# Nanobody variants against a DUF3781 domain-containing protein

The binder covers a surface made mostly of β-strands, with a helical stretch and two loop residues completing the site. The strands offer a mix of aromatic, aliphatic and polar side chains, while the helix carries positive charge. The target is a DUF3781 domain-containing protein from Bacillota, possibly one domain of it, and the binder is a nanobody.

Target sequence: MNQHPLITNIESLHTTSLGVQRIKRNLPICCDDVVAYCKDSILQKHAVIYKQGKNWYCESDGAIWTINAHSYTIITAHLL

Starting nanobody: QLQLVESGGGLVQAGGSMRLSCAASGTIPNYLMGWHRQAPGKQRELVAKIGGSLEKYDDSVKGRFTISRDNTKNTVYLQMNSLKVEDTAVYYCAAADLVNTTLEYWGQGTQVTVSS

Predicted starting complex, target first:
Amino acid sequence: MNQHPLITNIESLHTTSLGVQRIKRNLPICCDDVVAYCKDSILQKHAVIYKQGKNWYCESDGAIWTINAHSYTIITAHLL
Amino acid sequence: QLQLVESGGGLVQAGGSMRLSCAASGTIPNYLMGWHRQAPGKQRELVAKIGGSLEKYDDSVKGRFTISRDNTKNTVYLQMNSLKVEDTAVYYCAAADLVNTTLEYWGQGTQVTVSS
């Protein structure tokens, strides 16, 4: 079964200081390591990943993550 | 800037069905799409949201309403079944930008009136 590129590149995931602020504002995260939280969300068996334009979108646990598909920068998250 | 145009509202008897449509001026997979409603004298409230595949419904409409999207037509639908008088409201289509989460777009709304 083919591995999804987002999963095979999961260790390349990172974000910016502004990305951290956006994610903490938008999600009820109680810890500072938003990158680890995002990785855990992507690795859930029920995660649904799709690409649109330049971004991967990952739907997991009532949230949608926006990740640049070239740089693997976590841009933001949105609570459903 | 995304423009949203609702259609399909009107008068319906209780127990009936109605389908609302929301035509978007741009590609909708970049957005978390949804329907909200506002009854007279009440705050606007969420009815349903749809991402790529995830759907969320207000408890008062679960089992009766279905949100769906057609990405080729850039259109979101709300199928409303088993309508009740309490469903009477102005229904608004909304889009939340999945890249810049401070950006929200709203339609002008369509009236749904459910008579007993």

Residues are numbered sequentially along each chain, without an antibody numbering scheme. All structures and effects on binding are computed predictions, not measurements.

At the start, CDR1 rests on target Gln52, His78 and Leu80. CDR2 hydrogen-bonds to target Tyr50, Glu59 and Leu80, and CDR3 lies across target Tyr57, Ile64, Thr66, Thr76 and His78. This design is the current lead until a variant outranks it.

## 1. T101P

T101P is expected to weaken binding. Binder Thr101 in CDR3 sits against target Thr76 and His78, and the proline variant has no reliable placement. Proline removes both a hydroxyl and a backbone NH and restricts the loop, any of which may matter beside these polar residues.

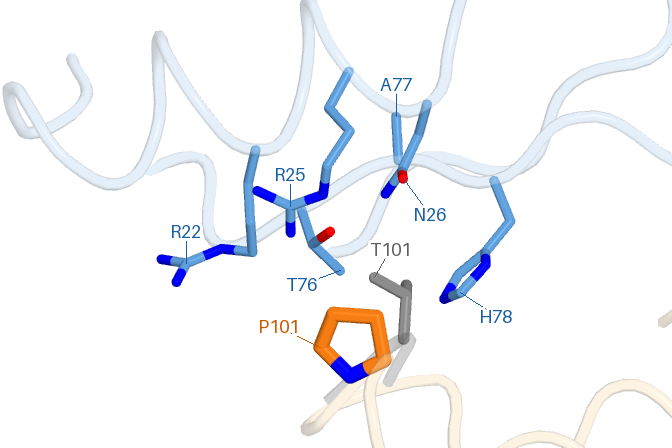
T101P near target Arg25, Asn26, Thr76 and His78, with the old side chain gray, the new one orange and target residues blue. Here and below, any dashes link polar atoms that lie close in one sampled model; some don't hold up in repeat predictions, and the text doesn't count them.

## 2. E55L+T102Q

If the binder takes on E55L+T102Q, its predicted engagement with the target is impaired. Binder Glu55 in CDR2 only grazes target Leu80, as binder Thr102 in CDR3 does target Arg25. The variant's pose is uncertain, and such light contacts do not explain the loss.

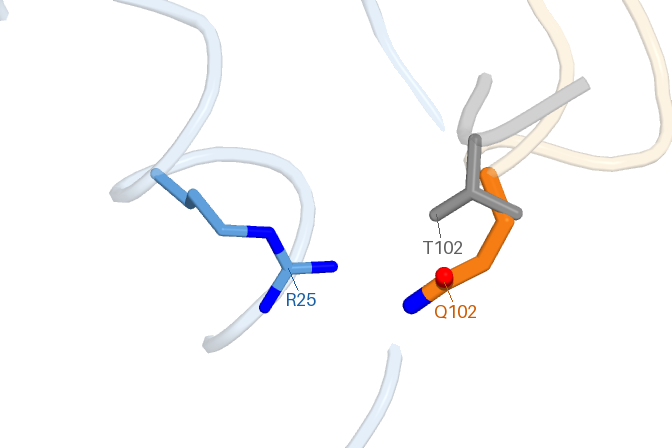
T102Q beside target Arg25.

## 3. N30S+G51F

For N30S+G51F, the computed effect on binding is unfavorable. Binder Asn30 in CDR1 brushes target Gln52 and Tyr57, while binder Gly51 in CDR2 lies close to target Tyr50, Glu59, Ile64 and Leu80. No dependable complex emerges. A phenyl ring may not fit where glycine sits, though the two replacements cannot be separated.

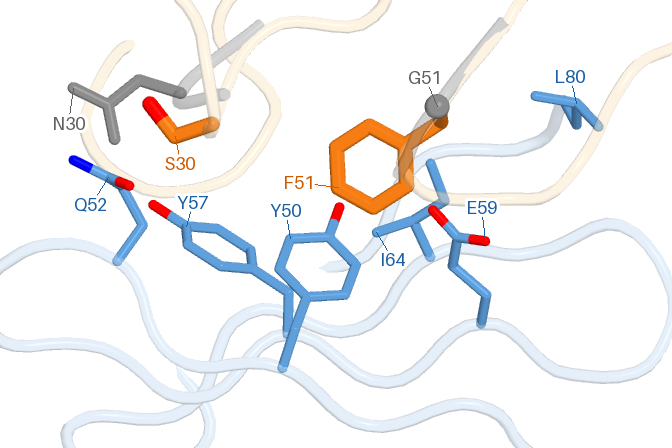
G51F and N30S laid onto the earlier design's pose, among target Tyr50, Gln52, Tyr57, Glu59, Ile64 and Leu80.

## 4. E55T

Swapping in E55T is predicted to make the nanobody a stronger binder. Binder Thr55 touches target Leu80 as lightly as the glutamate does, so the contacts offer no explanation. The short, branched side chain may suit the shape of CDR2. E55T is carried forward in the current lead.

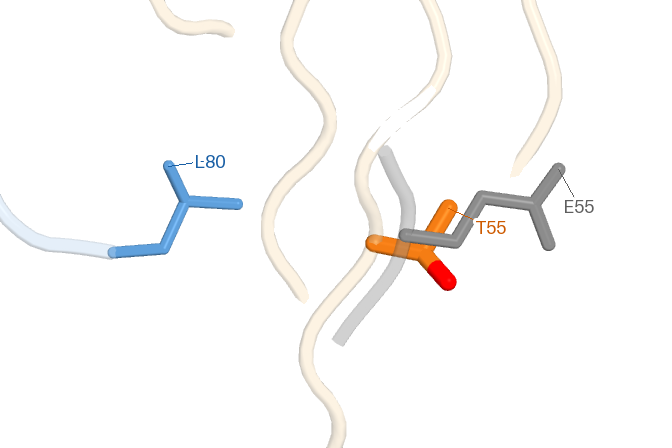
E55T beside target Leu80.

## 5. D97T+V99N

D97T+V99N is expected to reduce binding. In CDR3, binder Asp97 just reaches target His78, and binder Val99 sits loosely among target Asn55, Tyr57, Thr66, Ile75 and Thr76. The variant cannot be placed with confidence. An amide may be a poor match for that partly nonpolar patch, or the loop may need its aspartate.

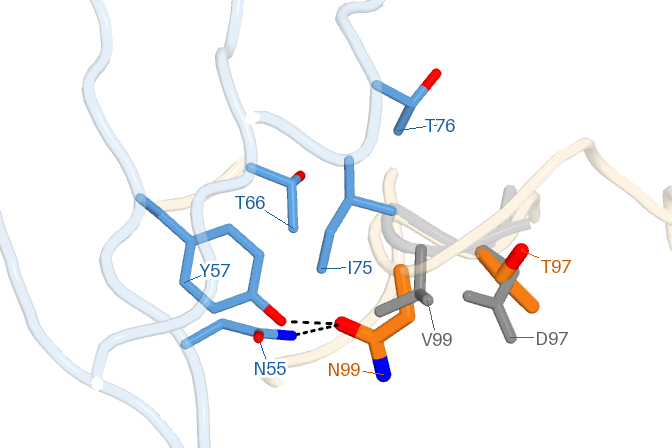
V99N and D97T, with target Asn55, Tyr57, Thr66, Ile75 and Thr76.

## 6. P29S

With P29S, modelled engagement with the target is roughly preserved. Binder Pro29 in CDR1 leans on target Gln52, and serine keeps that contact while adding a hydrogen bond. The bond may do little more than replace one with water. The current lead keeps proline.

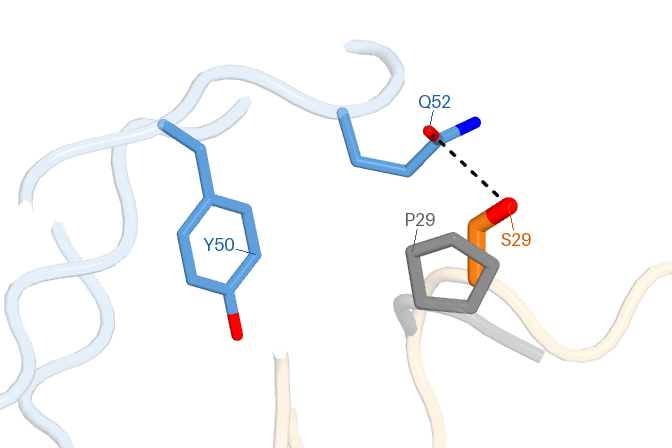
P29S beside target Tyr50 and Gln52.

## 7. T27V+L32F

The predicted effect of T27V+L32F is strongly unfavorable for binding. In CDR1, binder Thr27 skims target Gln52, while binder Leu32 nestles against target His78 and Leu80. The variant lacks a trustworthy pose. A rigid, larger ring at position 32 could crowd the interface, but the lost hydroxyl at 27 may also contribute.

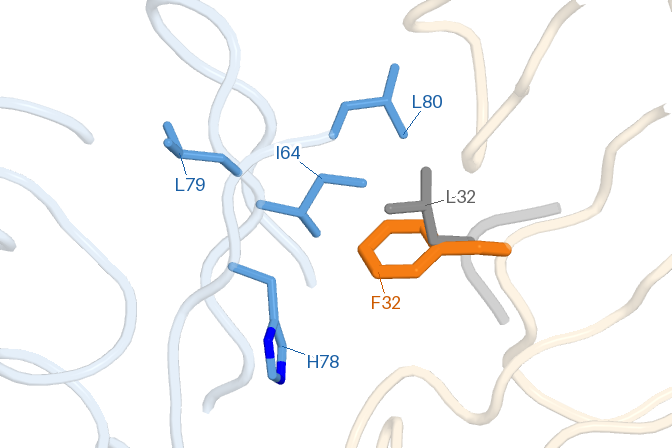
L32F among target Ile64, His78, Leu79 and Leu80.

## 8. S53R+V99H

Swapping in S53R+V99H leaves a much weaker predicted binder. Binder Ser53 in CDR2 hydrogen-bonds to target Glu59 through both backbone and side chain, and binder Val99 lightly meets the strands around target Thr66. No convincing arrangement is found for the variant. Arginine complements glutamate in charge but may be too long to reproduce serine's geometry, and histidine may be too bulky at 99.

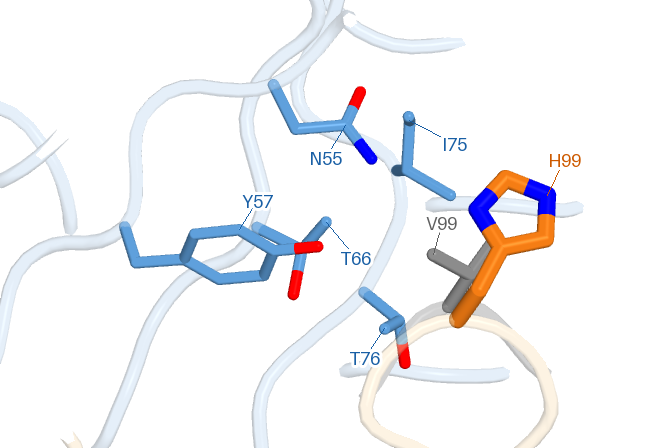
V99H among target Asn55, Tyr57, Thr66, Ile75 and Thr76.

## 9. L54R

L54R is expected to improve binding. Binder Leu54 in CDR2 lies against target Glu59, Gly62 and Leu80. Arginine keeps the packing and backbone hydrogen bond with Glu59, gives up the other two contacts, and hydrogen-bonds to the backbone of target His46. Its reach, and its positive charge near a glutamate, plausibly help.

Elsewhere, binder Ala96 settles against target His78, while binder Ser53 loses its side-chain bond to target Glu59 and binder Lys56 its bond to the backbone of target Leu80. L54R joins E55T in the current lead.

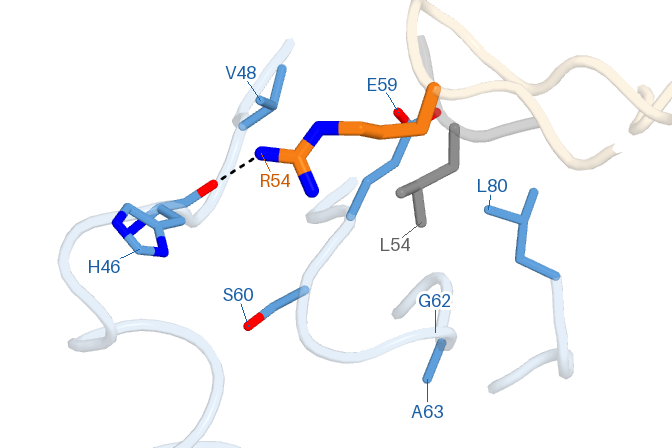
L54R with target His46, Val48, Glu59, Gly62 and Leu80.

## 10. P29G+T101D

If the binder takes on P29G+T101D, its predicted engagement is greatly enhanced. In the current lead, binder Thr101 hydrogen-bonds to target Asn26 and rests on Thr76 and His78. Aspartate forms a salt bridge with target Arg25 and hydrogen bonds to Asn26, Thr76 and His78, still packing against Thr76. Binder Gly29 gives up proline's packing and only brushes target Tyr50 and Gln52.

Binder Asp97 gains a backbone hydrogen bond to target His78. Binder Leu32 and Ala96 lose their packing on that histidine, and Leu32 also eases off target Leu80. A carboxylate linking the helix to the strand is the likeliest source of the gain, although neither replacement is tested alone. Both enter the current lead.

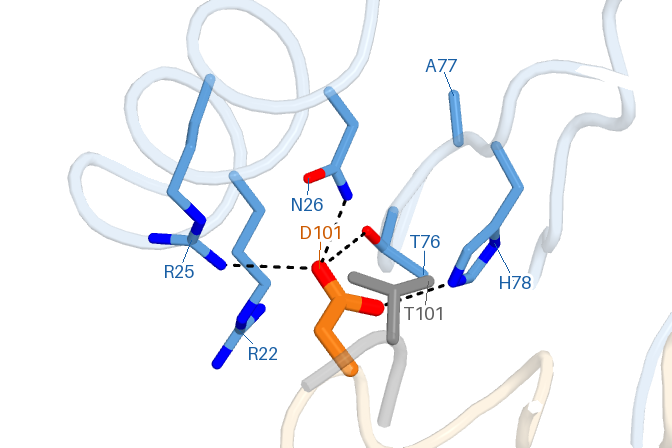
T101D among target Arg22, Arg25, Asn26, Thr76 and His78.

## 11. G51D+V99W

For G51D+V99W, the computed effect on binding is highly unfavorable. Binder Gly51 and Val99 each touch several target strand residues lightly, and the variant has no well-defined pose. Aspartate may repel target Glu59, and tryptophan may overfill the space by target Tyr57 and Thr66. Light contact need not mean spare room.

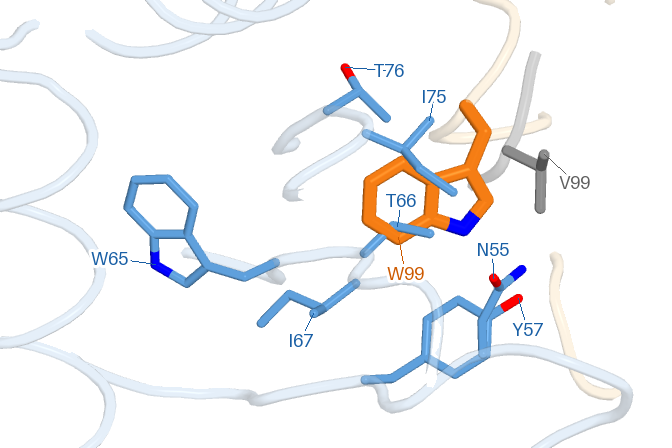
V99W laid onto the earlier design's pose, near target Asn55, Tyr57, Thr66, Ile75 and Thr76.

## 12. L98N

Swapping in L98N is predicted to leave the nanobody a far weaker binder. Binder Leu98 in CDR3 fits against target Tyr57, Ile64 and His78, and its backbone hydrogen-bonds to target Thr66. With asparagine, the placement becomes unreliable. The two side chains are similar in shape, which suggests that this patch needs a hydrophobic partner.

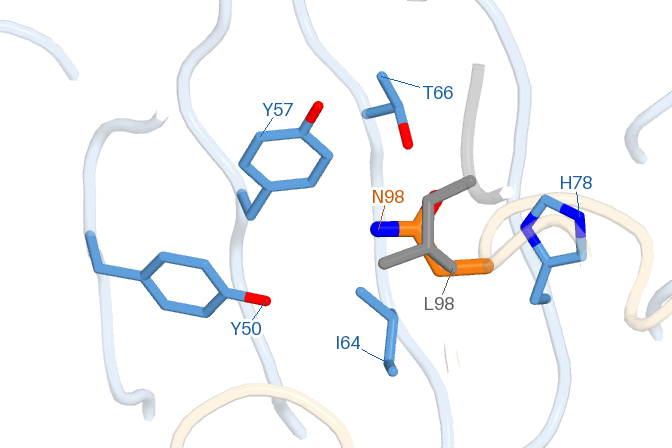
L98N laid onto the earlier design's pose, among target Tyr50, Tyr57, Ile64, Thr66 and His78.

## 13. D97R

D97R is expected to weaken binding sharply. The backbone hydrogen bond from binder Asp97 to target His78 gives way to a glancing contact, and binder Asp101 no longer packs against target Thr76. Since the lost bond belongs to the backbone, the aspartate side chain may act indirectly by holding CDR3 in shape.

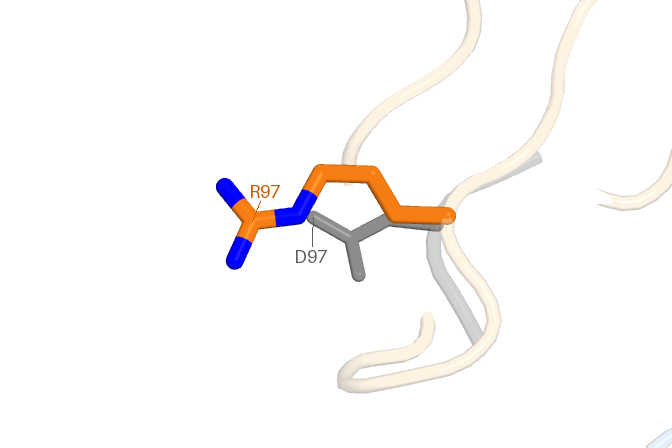
D97R, with no target residue close enough to be drawn.

## 14. G29F

If the binder takes on G29F, its modelled engagement is impaired. Binder Phe29 packs against target Gln52, which glycine scarcely reaches, and the hydrogen bond from binder Lys49 shifts from the backbone of target Leu80 to that of Leu79. The ring may gain its contact by nudging the rest of the binder out of position. The current lead keeps glycine.

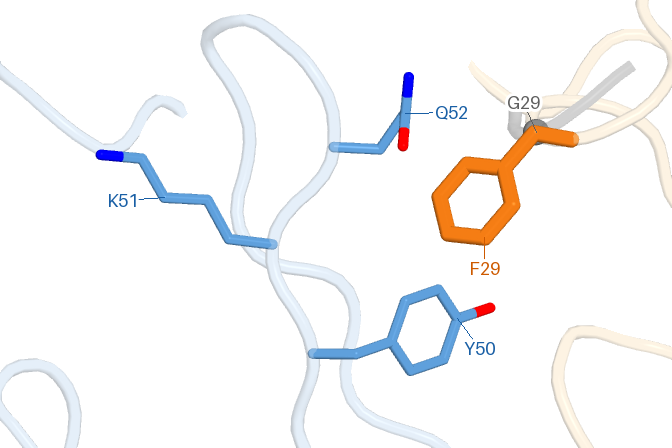
G29F beside target Tyr50, Lys51 and Gln52.

## 15. D101W

The predicted effect of D101W is strongly unfavorable for binding. Binder Trp101 lies against target Arg22 and Arg25, but the salt bridge and the hydrogen bonds to target Asn26, Thr76 and His78 are gone. Aromatic packing apparently cannot replace that polar network, which supports a major role for the aspartate.

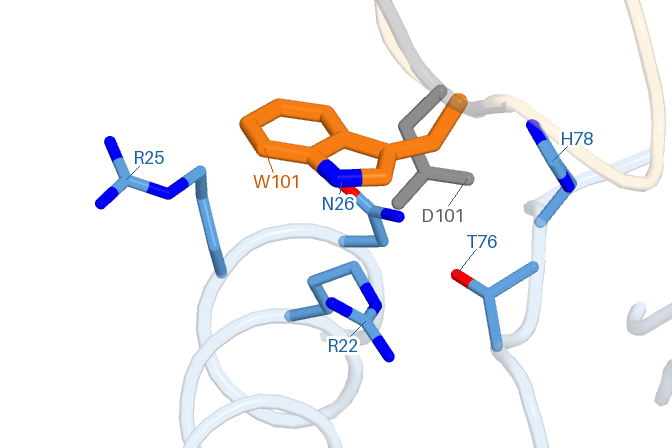
D101W among target Arg22, Arg25, Asn26, Thr76 and His78.

## 16. T55K+L98T

Swapping in T55K+L98T gives a much weaker predicted binder. Binder Thr55 has only marginal contact with target Leu80, whereas binder Leu98 covers target Tyr57, Ile64 and His78. The variant's pose is unresolved. Threonine is probably too short and polar for that patch, consistent with L98N, though a cost from lysine cannot be excluded.

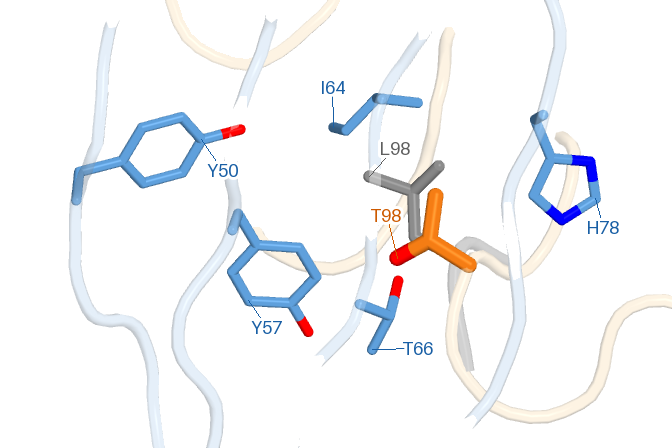
L98T among target Tyr50, Tyr57, Ile64, Thr66 and His78.

## The top-ranked design and what the target favors

The best design carries P29G+L54R+E55T+T101D. Its predicted binding is far better than that of the start, and its interface is modelled with confidence.

Final nanobody: QLQLVESGGGLVQAGGSMRLSCAASGTIGNYLMGWHRQAPGKQRELVAKIGGSRTKYDDSVKGRFTISRDNTKNTVYLQMNSLKVEDTAVYYCAAADLVNDTLEYWGQGTQVTVSS

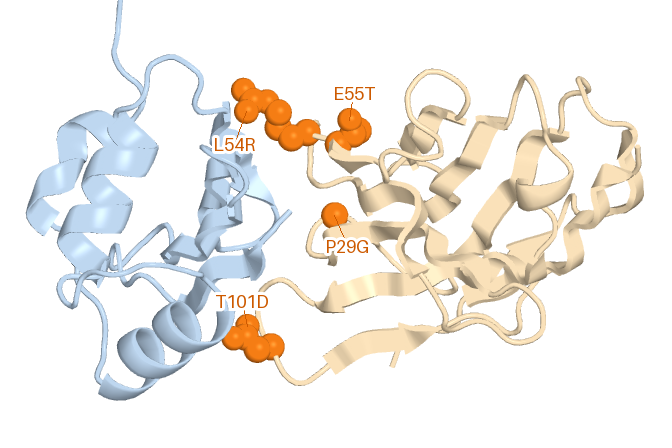
The whole final complex, with the target pale blue, the binder pale orange and side chains that differ from the start as orange spheres.

In CDR3, the predictions favor a hydrophobic leucine at 98 against target Tyr57, Ile64 and His78, and a compact, acidic aspartate at 101 joining target Arg25, Asn26, Thr76 and His78. They also favor keeping binder Asp97, whose backbone bonds to target His78.

In CDR2, the backbone of binder residues 52 to 54 holds target Glu59, helped in the final model by the Ser53 side chain, and binder Lys49 and Lys56 rest on target Leu80. Arginine is preferred at 54, where it reaches the backbone of target His46, and threonine outranks glutamate at 55 for reasons the contacts leave open.

The predictions argue against small polar residues at binder position 98, proline or tryptophan at 101, arginine at 97 and phenylalanine at 29. They also lean against added bulk at 32, 51, 53 and 99, although that evidence comes only from paired replacements.